Student: What are the starting sequences?

Tutor: The target, a GDSL family lipase from Cyanophyceae: MVALVAPMQSSNTVQISHQVNQLYVFGDSLSDVGNVLQATGGAYPPSPPYFQGRYSNGSVWVEYLASNLGLTPKQNTNFAYGGATTGSASINGVPGLLAQVQSFTKAHRDINPNALYVLWGGANDYLHGATTNSTLSSENLSRAVQFLSKAGAKKILVANLPDLGKLPSTNNSSYSSALSSLTAAHNLSLAKSLDVLKQELGSDTQIIELDVYSLYQQAITDPAKFGLTNVTSACLNNAASCNNPNKFLFWDGIHPTTAAHQILAKTALKALKTKLSLPPRSELLR

The 86-residue minibinder: MLYYEIVREEGDYVVLEVTDIANPEKKAEKKSKLEGDRLTLTFRKDDPTFSSPKAEEIEFTLRRTPFGPLYYGRRVSDGKPLPNFI

Predicted complex (target, then binder):
């Protein structure tokens, strides 16, 4: 019998596991693994058709990412709440992403420098109609990064937004175009803000950008490349075709399937391997 | 898909702002009496803001959280939970 463990211990996987021993997750329904379910005493989101407090038909991307990094569930702490905006306010009983980060950094004297801190938010800021100001939402995300860095975070992953005009709930609306424009403005403002932070925070804090926008555009343009056959409709509301949810990008009108979450996690792992394989600036000075 | 936010209380009534996430400028206020931890919103088939093939009633349940009241809904006609979020 041949031991298959040796081929699977690739140096890249081992290197990242030594660099990252914990995930801390902040955001909204795209990353929530049960916080709203707990807050509602097990009532929401309903299961079925949602999976055990996820806003999907299975695990979400941060769970697949943790698994791909060799982390146990205890090494994946999640503060994300479905419905969260990027802000510091709590709306409808849901703390915004910045509020989640502020609460976390207040509760911890020194945070884990070997953890990966994961931020993904902003869709609700626009889909709820709370703002059309892309600089406000990107500033909230930038401030969240600053709070984590000041508290000692060394590795921070920040995701941008998929095209909000191209979701099943939005793609046939007269406002599809306006949502697409808001998305583009948000992603541009975020990228500029993160570039400024990279200069201000120096080599001791690595900001890794996850380009969700480009991934969704690739999946929409060439779905077969990703094993998908439907990238425009929600599986939940398509009873005849919902027998194959792994072929759908979307589970409901705004949330991806667990299959799409796996694709997101692979993209995130690739971004981490690329960024974290470079030596730190302090190493270059030696 | 619809987003619901409590915007004020008026005596025994709660006013919710309802937003169509596909067209976030489409907003309407719905008013309902809060009875215990329940309230009900009615959507008529001729609702000018929200397309519906037929009249619907949505019953919301309130749960207290450290961050304020959270509401989640079910459709009265068939008892099914809404496949949405708050």
């Amino acid at each position: 019998m041949v031991a298959l463990v040796a081929p699977m211990q690739s140096s890249n996987t081992v290197q990242i596991s030594h660099q990252v021993n914990q995930l801390y997750v902040f955001g909204d329904s795209l990353s929530d693994v049960g916080n709203v379910l707990q807050a509602t005493g097990g009532a929401y989101p309903p299961s079925p058709p949602y999976f055990q407090g996820r806003y999907s038909n299975g695990s979400v991307w941060v769970e697949y990412l943790a698994s791909n990094l060799g982390l146990t569930p205890k090494q994946n702490t999640n503060f994300a709440y479905g419905g969260a905006t990027t802000g510091s306010a709590s709306i409808n009983g849901v703390p915004g992403l910045l509020a989640q980060v502020q609460s976390f950094t207040k509760a911890h004297r020194d945070i884990n420098p070997n953890a990966l801190y994961v931020l993904w938010g902003g869709a609700n800021d626009y889909l709820h109609g709370a703002t059309t100001n892309s600089t406000l939402s990107s500033e909230n995300l930038s401030r969240a990064v600053q709070f984590l860095s000041k508290a000692g975070a060394k590795k921070i992953l920040v995701a941008n937004l998929p095209d909000l005009g191209k979701l099943p709930s939005t793609n046939n609306s007269s406002y599809s175009s306006a949502l697409s424009s808001l998305t583009a403005a948000h992603n541009l403002s975020l990228a500029k803000s993160l570039d400024v932070l990279k200069q201000e925070l120096g080599s001791d804090t690595q900001i890794i950008e996850l380009d969700v926008y480009s991934l969704y555009q690739q999946a929409i343009t060439d779905p077969a490349k990703f094993g998908l056959t439907n990238v425009t409709s929600a599986c939940l509301n398509n009873a005849a075709s919902c027998n194959n949810p792994n072929k759908f990008l979307f589970w409901d009108g705004i949330h991806p399937t667990t299959a799409a979450h796996q694709i997101l996690a692979k993209t995130a792992l690739k971004a981490l391997k690329t960024k974290l394989s470079l030596p730190p600036r302090s190493e270059l000075l030696r | 898909m619809l987003y619901y936010e409590i915007v004020r209380e008026e005596g025994d009534y709660v006013v919710l702002e309802v937003t169509d996430i596909a067209n976030p400028e489409k907003k309407a206020e719905k008013k309902s009496k809060l009875e215990g931890d329940r309230l009900t919103l009615t959507f008529r088939k001729d609702d000018p803001t929200f397309s519906s093939p037929k009249a619907e009633e949505i019953e919301f349940t309130l749960r207290r959280t450290p961050f304020g009241p959270l509401y989640y809904g079910r459709r009265v006609s068939d008892g099914k939970p809404l496949p949405n979020f708050i």

Student: Where do they meet?

Tutor: On target helices bearing Thr40, Leu127, His128 and Tyr175, and loops including Tyr44, Asn92, Gly93 and Ile254. Every structure and binding verdict here comes from computation, not experiment. Each variant is compared with the baseline, the best binder so far.

Student: What does leucine in place of the binder's Tyr71 do?

Tutor: It is predicted to be beneficial and becomes the baseline. Neither side chain at this strand position keeps a steady hold on the target, so contacts don't explain the gain.

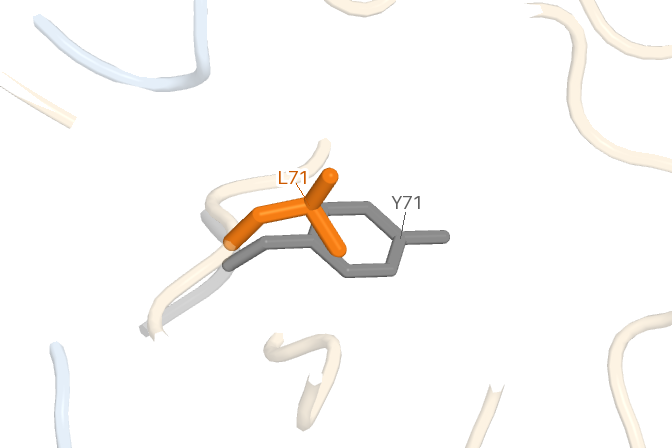
Leucine in place of Tyr71, with the old side chain gray and the new orange; target residues, blue in close-ups, are too distant to appear. In every panel, a dashed line is a polar contact in that particular model; the discussion ignores those that don't recur across predictions.

Student: And threonine in place of Ile6, tyrosine in place of Phe67 and phenylalanine in place of Tyr72?

Tutor: Predicted affinity falls sharply, so the baseline stays. The binder shifts, and these positions lose their respective contacts with the target's Asn92, Gly93–Pro95 loop and Thr40–Tyr44 stretch. No single replacement can be blamed.

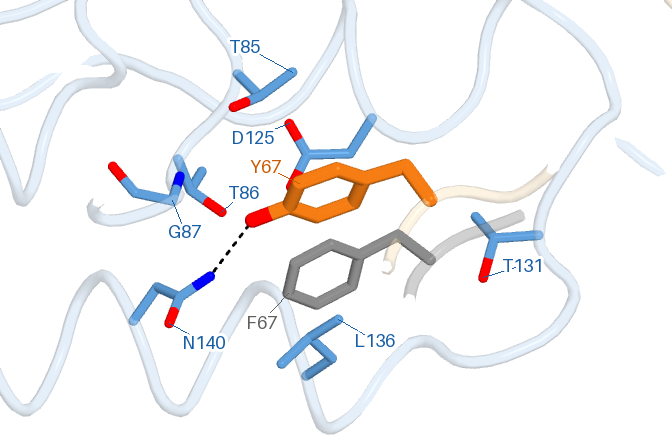
Tyrosine in place of Phe67, with the old binder laid onto the new pose, near target Thr85, Asp125 and Thr131.

Student: Lysine in place of Glu5, with methionine in place of Pro81?

Tutor: That is a predicted gain, and both carry forward. Strand position 5 still rests against target Ile91, and loop position 81 against target Pro46, while binder Asn23 gains contact with target Tyr175. Flexible methionine may fit this nonpolar patch better, but its share is unknown.

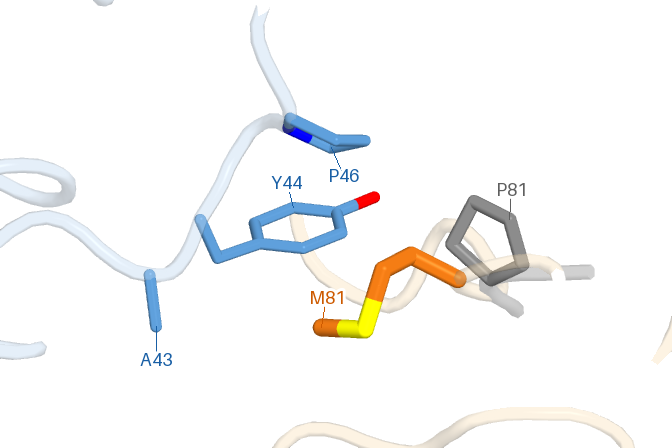
Methionine in place of Pro81, beside target Ala43, Tyr44 and Pro46.

Student: What about leucine in place of both Tyr4 and Phe67?

Tutor: The variant ranks far worse and is dropped. Tyr4's backbone bonds to target Asn92 in the baseline, and Phe67 lies against target Gly93 and Pro95. The variant has no reliable placement, so its contacts can't be read.

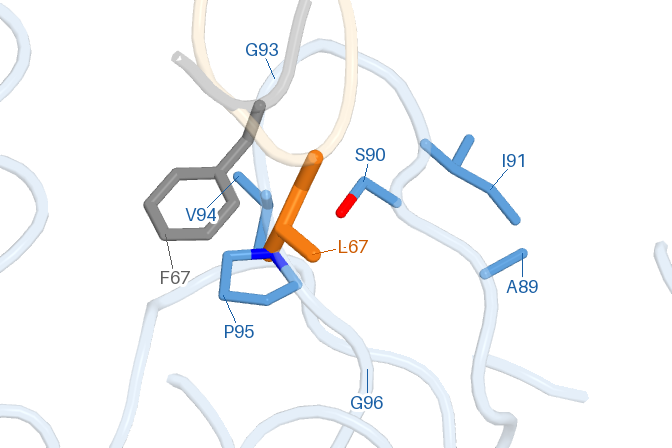
Leucine in place of Phe67, with the variant laid onto the earlier pose, near target Gly93, Val94 and Pro95.

Student: Phenylalanine in place of Leu2, and leucine in place of Tyr3?

Tutor: A large predicted loss, so neither stays. On this first strand, position 2 has no steady target contact either way. Leu3 still touches target His128 but lacks tyrosine's ring and its hydrogen bonds to target Asn92 and His128.

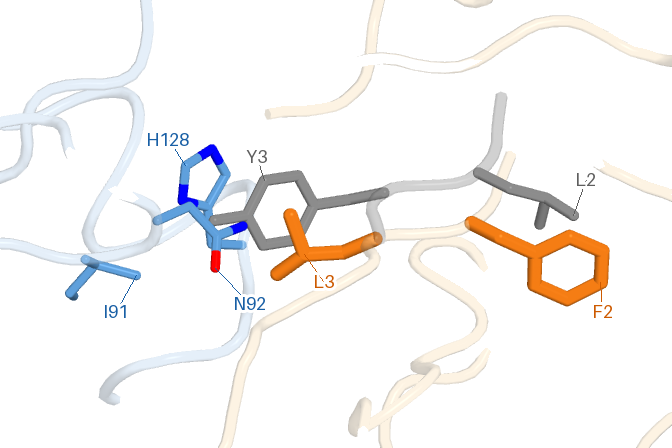
Leucine in place of Tyr3 and phenylalanine in place of Leu2, with target Ile91, Asn92 and His128.

Student: Methionine in place of Ile6, valine in place of Ala22 and serine in place of Pro83?

Tutor: Predicted affinity decreases, and the baseline holds. Met6 keeps the backbone bond to target Asn92, and Ser83 gains one to target Tyr44. Val22, however, trades its backbone bond to target Ser173 for simple contact, and binder Lys27 and Arg63 lose hydrogen bonds, which may outweigh the new one.

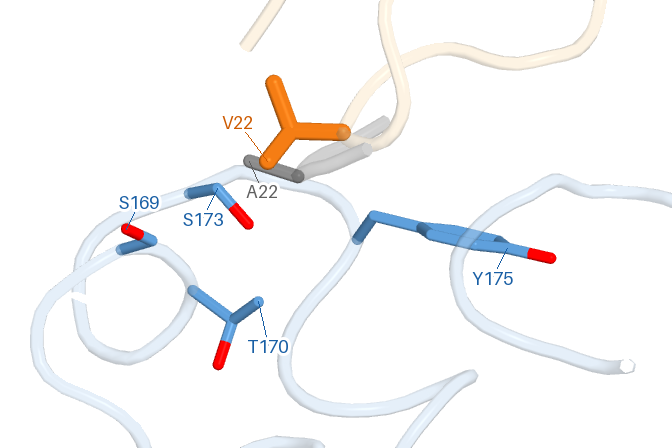
Valine in place of Ala22, near target Ser169, Ser173 and Tyr175.

Student: Serine in place of both Tyr3 and Ala22, with valine in place of Ile21?

Tutor: The set is predicted to be strongly deleterious and is discarded. Ser3 only grazes target His128, Val21 scarcely reaches target Leu127, and Ser22 loses the bond to target Ser173. The smaller side chains at 3 and 21 probably leave gaps.

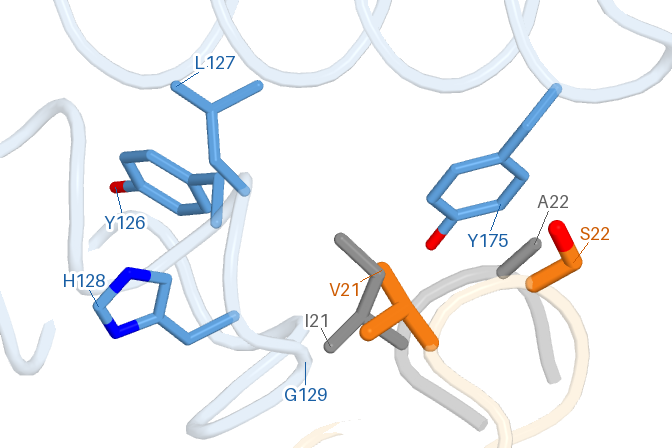
Valine in place of Ile21 and serine in place of Ala22, with the old binder laid onto the new pose, near target Leu127, His128 and Tyr175.

Student: Phenylalanine alone in place of Tyr3?

Tutor: It is predicted to be neutral, so tyrosine stays. The hydrogen bonds vanish, but the ring still lies against target His128. That suggests the ring matters more than the hydroxyl, consistent with the losses in variants carrying leucine or serine here.

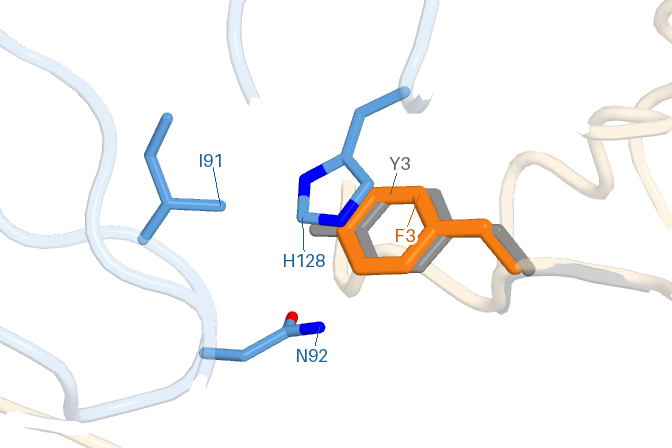
Phenylalanine in place of Tyr3, beside target Ile91, Asn92 and His128.

Student: Isoleucine in place of Met1, asparagine in place of Phe67 and valine in place of Ile86?

Tutor: Predicted affinity rises, making this the baseline. Ile1 settles against target Ile254, which methionine only brushed, and Asn67 keeps the contacts with target Gly93 and Pro95. Ile86 only skimmed target Gly82 and Gly83, whereas Val86 nestles against target His128, Ile254 and His255 and bonds through its backbone to target Ser29. Better-seated chain ends are a plausible cause, though no replacement is isolated.

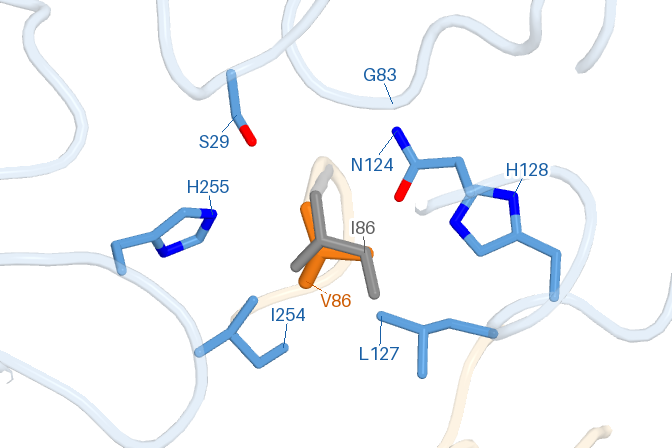
Valine in place of Ile86, among target Ser29, His128, Ile254 and His255.

Student: Leucine in place of Thr19, serine in place of Gly68 and lysine in place of Pro69?

Tutor: These rank far worse and are left behind. In the baseline, Thr19 lightly touches the target around His128, Gly68 brushes target Gly93, and Pro69 bonds with Gly93 backbone to backbone. Losing glycine and proline could reshape that bend, but the variant's position is too uncertain to tell.

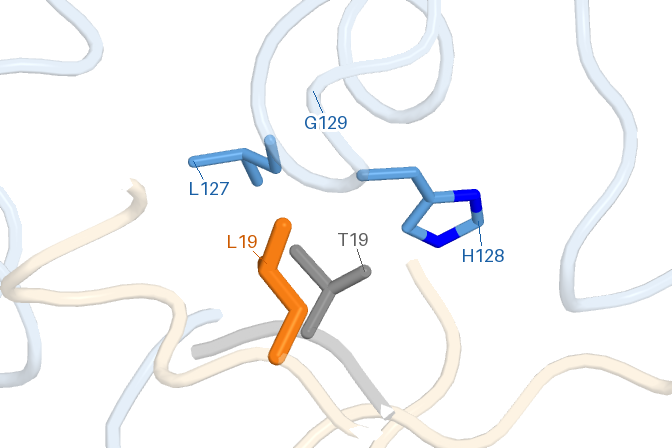
Leucine in place of Thr19, near target Leu127, His128 and Gly129.

Student: Glutamine in place of Tyr72, with asparagine in place of Phe85?

Tutor: Predicted affinity decreases steeply, so both rings stay. Gln72 gains a hydrogen bond to target Thr40's backbone but loses contact with target Ala43. Phe85 sits among the target's Val36, Thr40, Tyr44, Tyr55 and Val94, while Asn85 touches only target Gly83. A small polar side chain probably cannot fill that largely hydrophobic pocket.

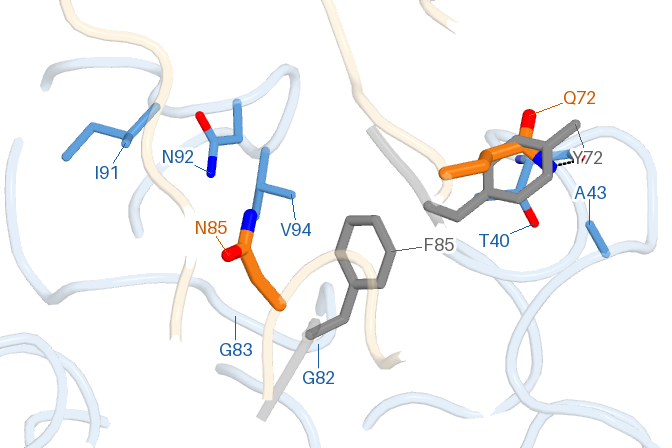
Asparagine in place of Phe85 and glutamine in place of Tyr72, with target Thr40, Ala43, Gly83 and Val94.

Student: Glycine in place of Pro69, and isoleucine in place of Leu70?

Tutor: A predicted loss, leaving the baseline unchanged. Gly69 keeps the backbone bond to target Gly93, while Ile70 still touches target Thr40 but exchanges Ala39 for Gly93. Added flexibility or altered branching may unsettle this strand.

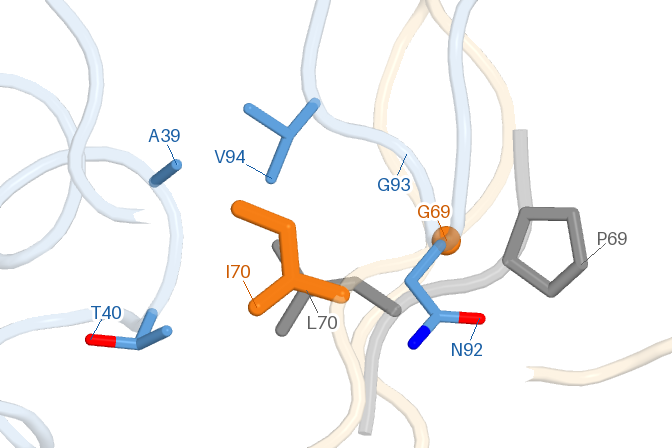
Isoleucine in place of Leu70 and glycine in place of Pro69, near target Ala39, Thr40 and Gly93.

Student: Histidine in place of Leu70?

Tutor: This is predicted to be highly deleterious, and leucine remains. His70 keeps target Thr40 but loses Ala39, the binder moves, and distant contacts with target Leu127 and Ile254 disappear. A polar ring apparently suits these small helix residues less well than leucine does.

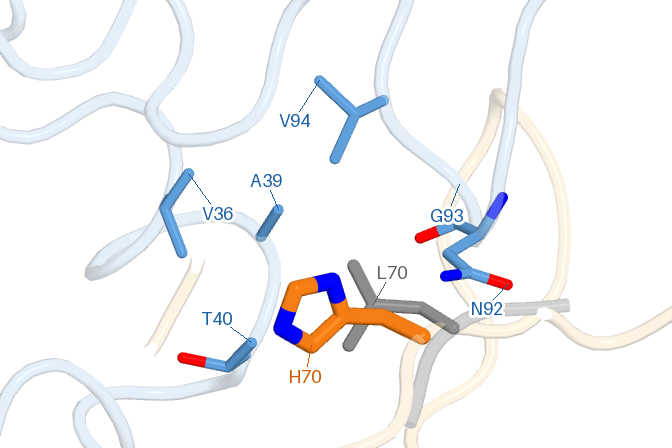
Histidine in place of Leu70, beside target Val36, Ala39 and Thr40.

Student: Lysine in place of Ala22, with leucine in place of Pro69?

Tutor: The pair ranks worse and is not kept. The backbone bonds to target Ser173 and Gly93 survive, and Lys22 adds contact with Ser173, but binder Pro24 leaves target Leu127. The local contacts offer no clear explanation.

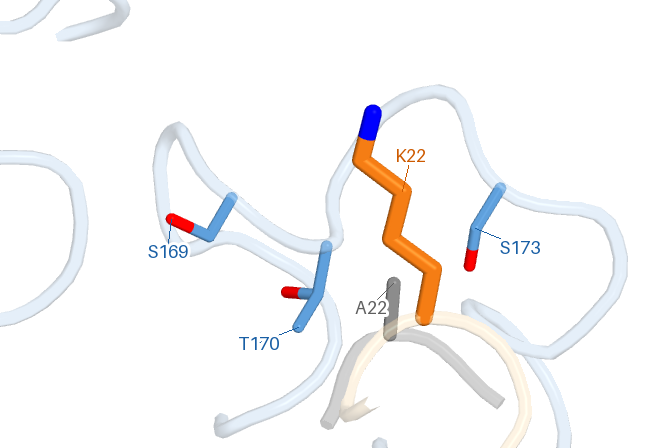
Lysine in place of Ala22, near target Ser169, Thr170 and Ser173.

Student: Threonine in place of both Ile21 and Val86?

Tutor: Predicted affinity falls, so the baseline stands. Thr21 bonds to target Leu127's backbone and touches target Tyr175, but gives up packing with target Leu127 and Ile254. Thr86 keeps the bond to target Ser29 yet loses valine's packing. Both sites seem to prefer nonpolar side chains.

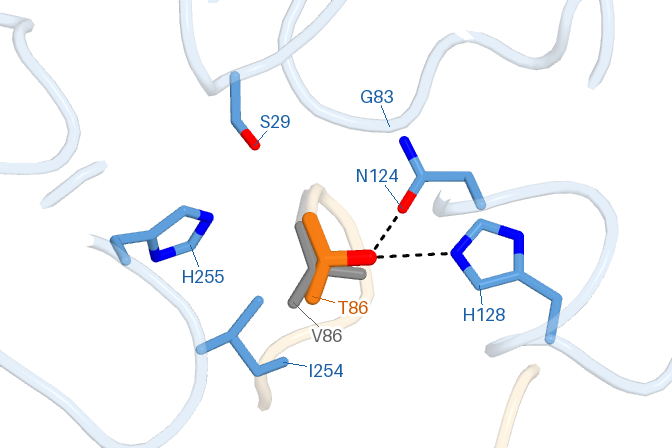
Threonine in place of Val86, near target Ser29, His128, Ile254 and His255.

Student: Which design is best overall?

Tutor: The one carrying Ile1, Lys5, Asn67, Leu71, Met81 and Val86. It ranks far better than the start, with a confidently predicted interface: ILYYKIVREEGDYVVLEVTDIANPEKKAEKKSKLEGDRLTLTFRKDDPTFSSPKAEEIEFTLRRTPNGPLLYGRRVSDGKMLPNFV

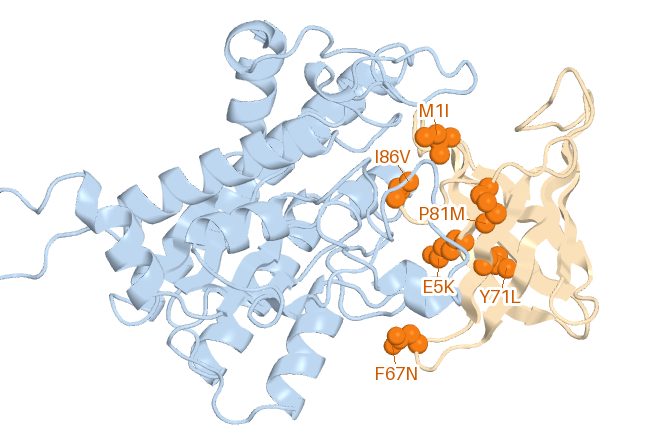
The final complex, target pale blue and binder pale orange, with side chains that differ from the start as orange spheres.

Student: What does this target want from a binder?

Tutor: The predictions favor nonpolar packing framed by backbone hydrogen bonds. They favor an aromatic ring at binder position 3 against target His128, leucine at 70 against target Ala39 and Thr40, and Phe85 in its pocket, with Tyr72 nearby. Aliphatic side chains at 1, 21 and 86 cover target Ile254, and Met81 covers target Pro46. Backbone bonds join binder positions 4 and 6 to target Asn92, 22 to Ser173, 69 to Gly93 and 86 to Ser29.

They disfavor histidine at 70 and, less certainly because those replacements come in groups, polar residues at 21, 85 or 86, loss of the ring at 3, and replacing Ala22 or Pro69. Here, a new hydrogen bond does not appear to repay lost packing.